Nanobody variants against the ATP-dependent Clp protease adapter protein ClpS

The target is bacterial ClpS: MTRKIQNQNSLDGQLSTAEKTETKSPSMYRVVLINDDYTPMDFVVWLIQTVFFKPEEEATLLMLDVHQKGRGICGIYPYDVARTKVMQVKELTQKHEHPLECIMEVET

The starting nanobody, numbered sequentially along its chain: QLQLVESGGGLVQAGGSMRLSCAASGSISTDLMGWHRQAPGKQRELVAAIFRSRTWYDDSVKGRFTISRDNTKNTVYLQMNSLKVEDTAVYYCARIRVSDWEPEYWGQGTQVTVSS

The predicted pose of the binder on its target:
């Protein structure tokens, strides 16, 4: 049975004091934009400023990362915040009809 | 019309250092400026860029090259350290149009040759 980081969970009417295991910090997640050949670059700059609160020059150079390197890391957040950022990007890309992809990955 | 003139290239031994200069005929203080290079038989590639107070580097040069700008001289610099034979190329300075990320003004280039 795989160890869990979460609080102990009692399931089958047997309570056990879980053997103390190494407590790990909650994982952090990087939110990543993926390059494509169709999404206008000025839209991506605007989106980075709007969702990730980056100033223009930082958003501009982050878009350069996306364009030149295929992907750009927009921020590193706890799970719930990272998921919210991904959803916000998806809502904006759908509203503006652009195929820009945004994912989240465990930050190691 | 903006003119860009590169200088400072030459022959250098591997592991050595060199500083390139790009003199502009007018103000470039708010422009996205880039250094590109073209090795024999290859396409030009962007290696470093500066936009206002922020810099960007291709992974192949990060930690070895430093781009900077002196706005009082309308000049962009590329400090190249720990040079490798694969850094051999003609180096070009360009202004990059922010709206579509296309280089719009080029200098004549300056040759950098790194010998082993």
């Amino acid at each position: 049975m795989t160890r869990k980081i979460q609080n102990q969970n009692s399931l089958d009417g047997q309570l056990s004091t879980a053997e103390k295991t190494e407590t790990k910090s909650p994982s952090m997640y990087r939110v990543v934009l993926i390059n494509d050949d169709y999404t206008p670059m000025d839209f991506v700059v605007w989106l980075i400023q709007t969702v990730f609160f980056k100033p223009e020059e930082e958003a501009t150079l982050l878009m350069l990362d996306v364009h030149q390197k295929g992907r750009g890391i927009c921020g590193i957040y706890p799970y719930d915040v990272a998921r919210t950022k991904v959803m916000q990007v998806k809502e904006l890309t759908q509203k503006h009809e652009h195929p820009l992809e945004c994912i989240m990955e465990v930050e190691t | 019309q903006l003119q860009l003139v590169e200088s400072g290239g030459g022959l250098v031994q591997a592991g050595g250092s060199m500083r390139l200069s790009c003199a502009a005929s007018g103000s470039i203080s708010t422009d996205l400026m880039g250094w590109h290079r073209q090795a024999p038989g290859k396409q030009r590639e962007l290696v470093a860029a500066i936009f206002r107070s922020r810099t960007w580097y291709d992974d192949s040069v990060k930690g070895r090259f430093t781009i900077s700008r002196d706005n009082t001289k309308n000049t962009v610099y590329l400090q190249m350290n720990s040079l490798k034979v694969e850094d051999t190329a003609v180096y070009y300075c360009a202004r990059i149009r922010v709206s579509d990320w296309e280089p719009e003004y080029w200098g004549q280039g300056t040759q950098v040759t790194v010998s082993s």

None of these binders has been made or tested; all structures and binding effects are computed.

Does the binder gain or lose affinity with L32→R + S53→T? It is predicted to lose affinity. L32 in CDR1 only grazes target L61, as S53 in CDR2 does target E57, and the mutant cannot be placed reliably. A long, charged side chain may fit poorly near the target's leucine, but such light contacts explain little. The starting sequence remains the working design.

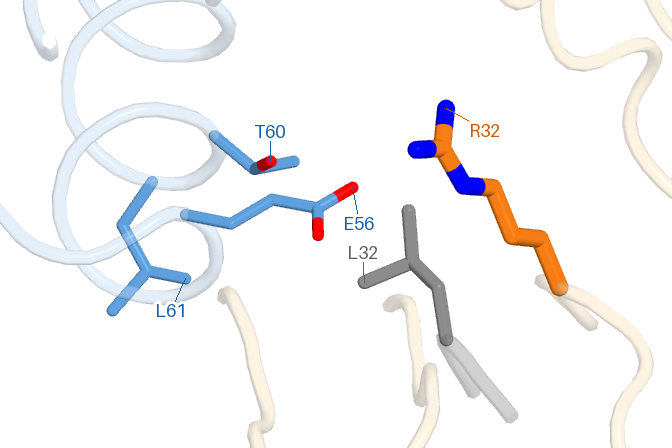
L32→R is shown by target E56, T60 and L61, with the old side chain gray, the new one orange and the target's residues blue. Only one of the repeated predictions is pictured each time, with dashes for its possible hydrogen bonds; the description keeps to bonds found in a majority of the models.

Is A49→M + W101→S likely to hurt the interaction? Yes, it is expected to. W101 in CDR3 lies against target M41, T60, M63 and L64, while A49 in CDR2 just brushes L64. No dependable pose emerges afterward. Serine probably cannot cover this largely hydrophobic patch, although the bulkier methionine may also interfere.

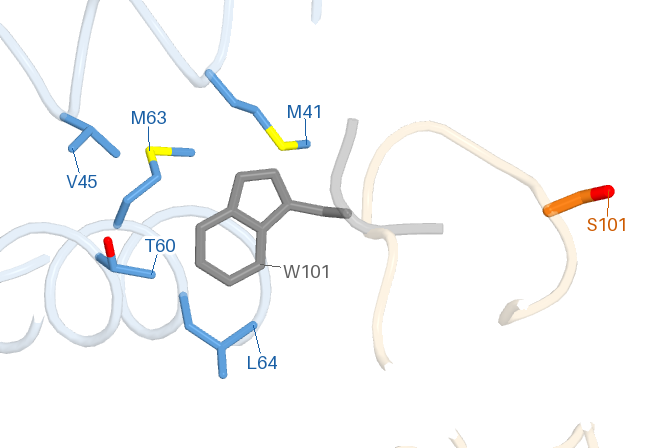
W101→S is laid onto the earlier pose, by target M41, T60, M63 and L64.

Does the R54→K + W56→G mutant hold onto the target as well as before? No, it is modelled as holding on less well. In CDR2, R54 forms a salt bridge with target E58, and W56 meets target L61, L64, Q68 and K69 while hydrogen bonding to D65. The mutant's placement is uncertain. Lysine keeps the charge, so removing the whole tryptophan side chain seems the likelier cause.

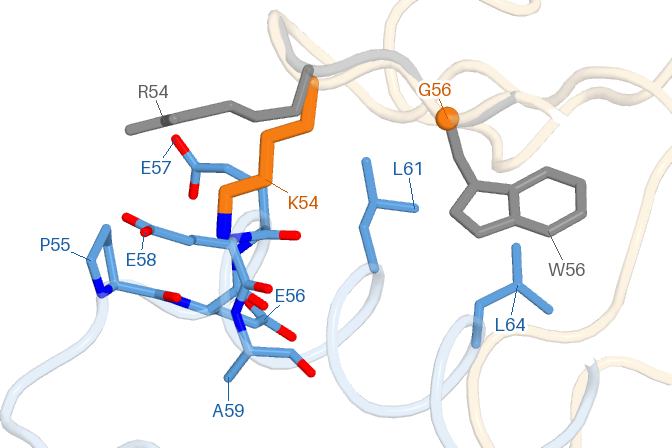
R54→K + W56→G is laid onto the earlier pose, by target E57, E58, L61 and L64.

How is binding affected by S53→Y + W56→L? Negatively, according to the prediction. S53 has little contact to lose, but leucine can neither match the broad ring of W56 nor supply its hydrogen bond to target D65. That is a plausible reason, though there is no trustworthy pose to check it against.

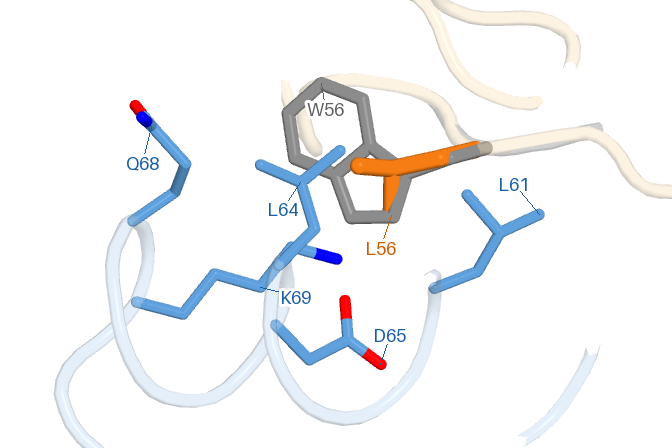
W56→L is laid onto the earlier pose, by target L61, L64, D65, Q68 and K69.

What does R52→Y + D100→P do to affinity? It raises predicted affinity greatly. Where R52 only skims target E57, Y52 rests against it, and the binder's F51 gains contact with target E56. Position 100 in CDR3 stays peripheral, brushing target D42 instead of M41. Tyrosine may offer a better packing surface, while proline may stiffen the loop and removes a negative charge near an acidic surface. Their contributions cannot be separated, and both enter the working design.

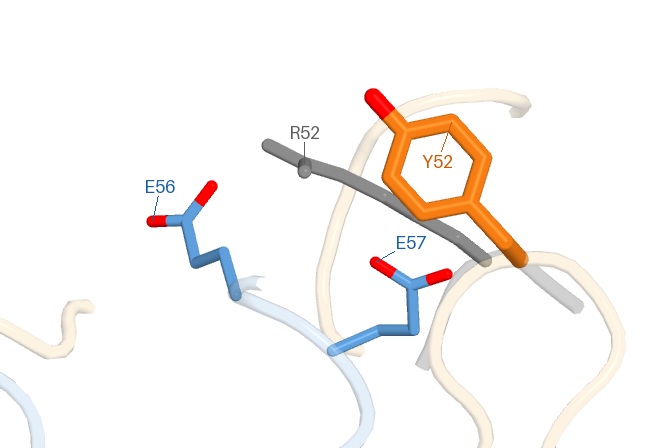
R52→Y is shown by target E56 and E57.

Is S99→K + W101→Y a stronger or a weaker binder than the working design? A much weaker one, as computed. S99 hydrogen bonds to target D42, whereas K99 merely grazes target E56. The smaller ring at 101 keeps target M41 and meets T60, but gives up M63 and L64. Both the lost bond and the reduced hydrophobic cover could matter.

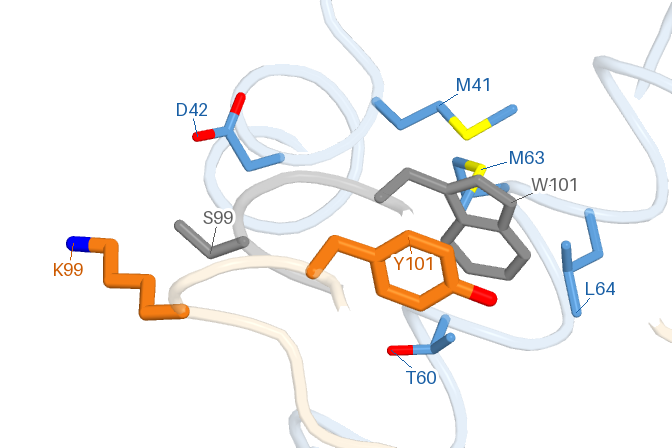
S99→K + W101→Y is shown by target M41, D42, T60, M63 and L64.

Does F51→R + W56→R lose or gain affinity? It is predicted to lose a great deal. F51 lies along target E56, E57 and T60, and W56 spans target L61 and L64; with both replaced, no convincing complex appears. Arginine might seem suited to the nearby acids, but charge apparently cannot stand in for this pair of rings.

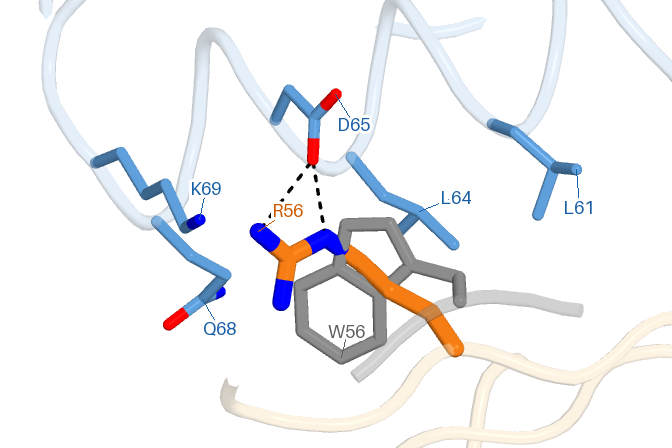
W56→R is shown by target L61, L64, D65, Q68 and K69.

Would F51→Y hurt the interaction? Yes, the prediction is that it would. Tyrosine keeps the contacts with target E56, E57 and T60 and even adds a hydrogen bond to E56, so the contacts do not explain the loss. Perhaps stripping water from the hydroxyl and carboxylate costs more than their bond returns.

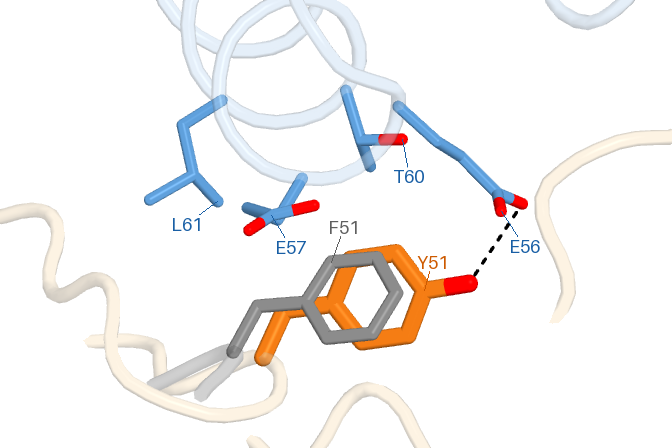
F51→Y is shown by target E56, E57, T60 and L61.

With A49→I + V98→S, does the binder hold on as well? No, its modelled hold is far weaker. V98 in CDR3 sits against target V45, a hydrophobic pairing that polar serine would probably serve poorly. Branched isoleucine might also crowd position 49, near target L64. The mutant has no reliable pose to distinguish these explanations.

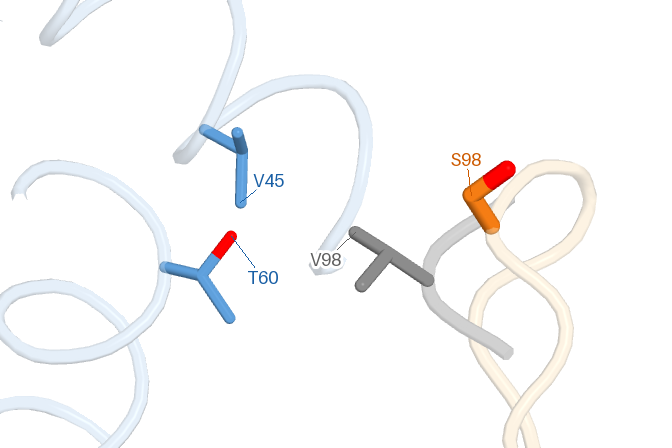
V98→S is shown by target V45 and T60.

How does binding respond to D58→S + V98→G? Very negatively, in the prediction. D58 in CDR2 hydrogen bonds to target Q68, which a shorter serine may not reach. Glycine leaves no side chain for target V45 and may loosen CDR3. Either could contribute, and where the mutant sits is unclear.

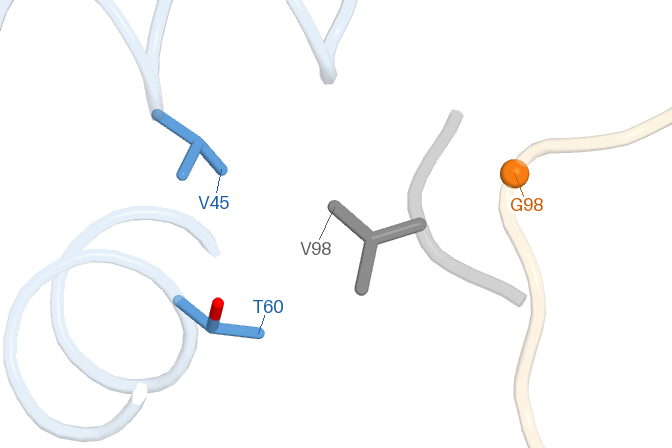
V98→G is laid onto the earlier pose, by target V45 and T60.

What happens to affinity with V98→E + S99→H? Computed affinity falls. E98 leaves target V45 and only brushes M41, while H99 trades the hydrogen bond to target D42 for contact with P40. The binder shifts: its L32 reaches target T60 and L64, its L46 moves from target L64 to Q68, and its Y57 loses a backbone hydrogen bond to target K69. The new contacts apparently do not repay the old ones.

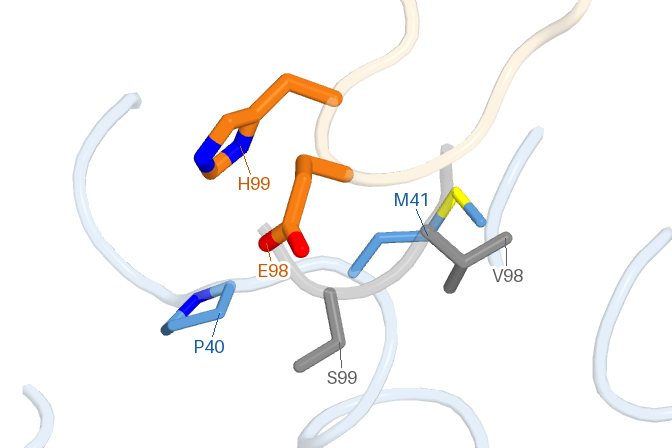
V98→E + S99→H is shown by target P40 and M41, with the old binder laid onto the new pose.

Which better describes F51→L + W56→Y, stronger or weaker? Far weaker, by prediction, and without a well-defined pose. Leucine offers less flat surface to target E56, E57 and T60, and tyrosine places its hydrogen bond donor differently from the tryptophan that reaches target D65. Even these conservative swaps are costly together, suggesting that shape matters.

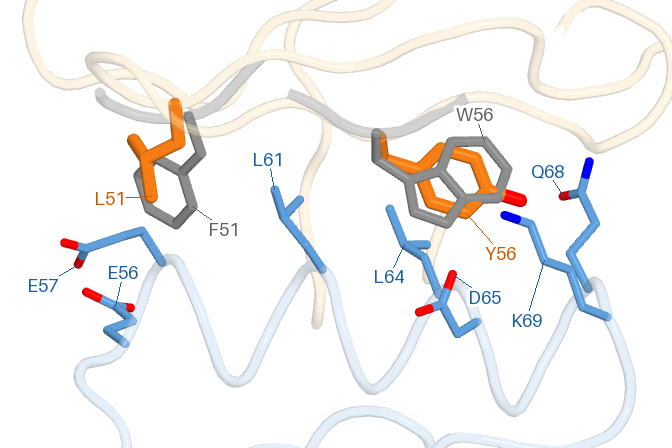
F51→L + W56→Y is laid onto the earlier pose, by target E56, E57, L61, L64 and D65.

Is affinity gained or lost with F51→W + R54→K? A large gain is predicted. W51 keeps target E57 and meets P55 and E58 in place of E56 and T60, while K54 retains the salt bridge to E58 without arginine's packing. The binder's L32 now rests on target E57, T60 and L61, although its W56 loses target L61, K69 and the bond to D65. The larger ring and closer L32 may outweigh those losses, but neither swap is isolated. Both join the working design.

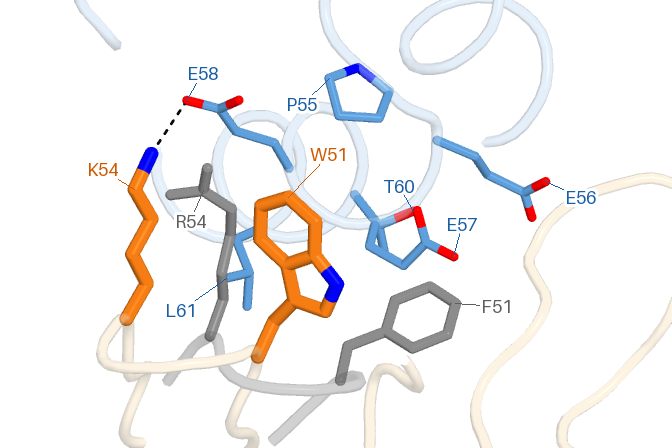
F51→W + R54→K is shown by target P55, E56, E57, E58, T60 and L61.

Is K54→H + R97→K likely to harm binding? Yes, it is expected to do so severely. H54 lies against target E57 and E58 without the salt bridge, and position 97 in CDR3 loses its faint touch on target E56. The pose shifts, drawing binder L32 off its contacts, while W51 gains target E56 and T60 and L46 gains a backbone hydrogen bond to target Q68. These mixed changes do not clearly explain so large a drop.

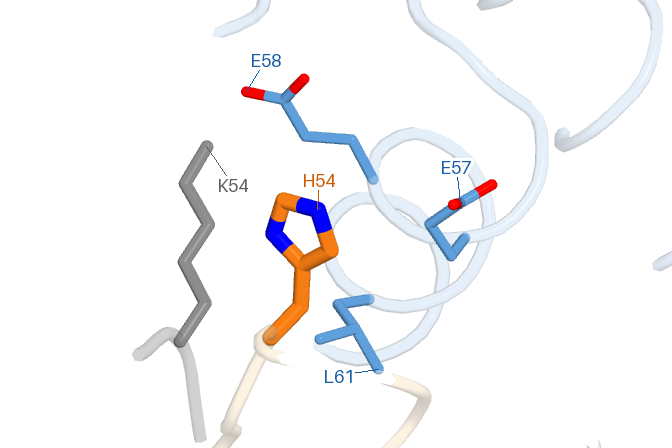
K54→H is shown by target E57, E58 and L61.

Does W56→M + S99→F keep as firm a hold on the target? No, its predicted hold is much poorer. In the working design, W56 lies against target L64, D65 and Q68, and S99 lightly touches target D42 and E56. The mutant cannot be positioned with confidence. Flexible methionine may replace the rigid ring badly, and phenylalanine may be too bulky at 99.

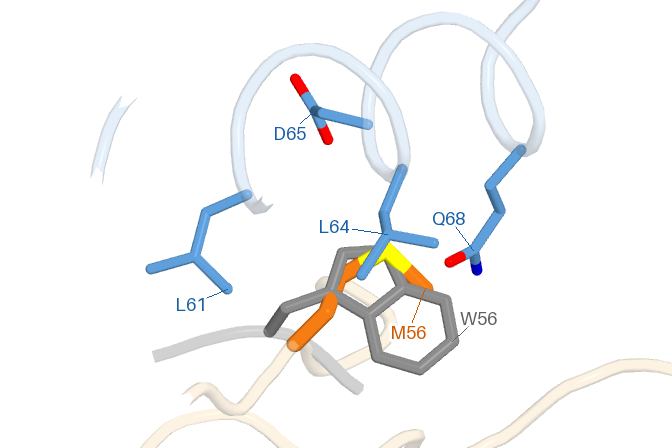
W56→M is shown by target L61, L64, D65 and Q68.

How is binding affected by K54→L? Positively, as modelled. Leucine exchanges the salt bridge for packing against target E57, E58 and L61. The pose shifts: binder L32 loses target E57, T60 and L61, W51 gains target E56 and T60, and L46 forms a backbone hydrogen bond to target Q68. The H54 mutant shows similar changes, so the shift alone is unlikely to be the reason. More probably, leucine suits target L61 and the nonpolar stems of the glutamates. The swap is kept.

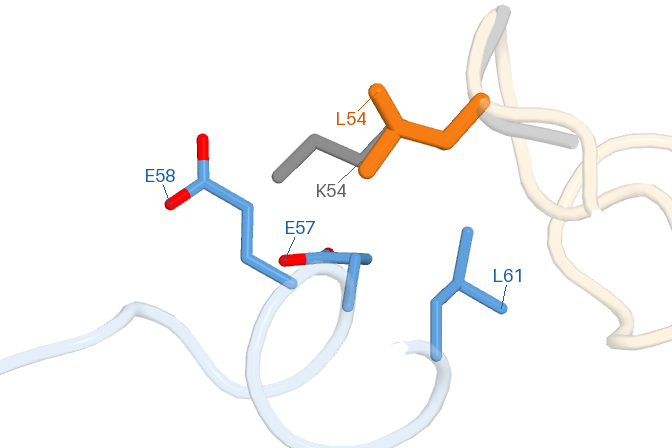
K54→L is shown by target E57, E58 and L61, with the old binder laid onto the new pose.

The best design overall carries F51→W + R52→Y + R54→L + D100→P, has a confidently modelled interface, and is predicted to bind far better than the start: QLQLVESGGGLVQAGGSMRLSCAASGSISTDLMGWHRQAPGKQRELVAAIWYSLTWYDDSVKGRFTISRDNTKNTVYLQMNSLKVEDTAVYYCARIRVSPWEPEYWGQGTQVTVSS

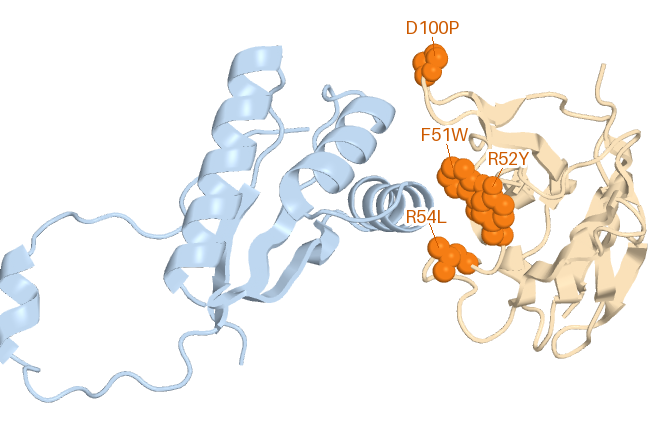
The whole final complex shows the target in pale blue and the binder in pale orange, with side chains that differ from the start as orange spheres.

Against this helical face of ClpS, the predictions favor well-fitted packing, even over acidic residues. Around target E56 to L61, they favor tryptophan at binder position 51, tyrosine at 52 and leucine at 54, though only the leucine's benefit is seen on its own. They favor keeping W56 across target L61 and L64, with its hydrogen bond to D65. Nearby, binder L46 and D58 hydrogen bond to target Q68, while Y57 and D59 engage target K69 through a backbone hydrogen bond and a salt bridge.

In CDR3, the predictions favor hydrophobic V98 against target V45, small polar S99 at target D42, proline at 100, and broad W101 over target M41, M63 and L64. They disfavor tyrosine at 51, where an added hydrogen bond comes with weaker computed binding. They also disfavor replacing W56 or W101, putting glycine or a polar residue at 98, and enlarging S99, although each of those warnings rests on paired swaps.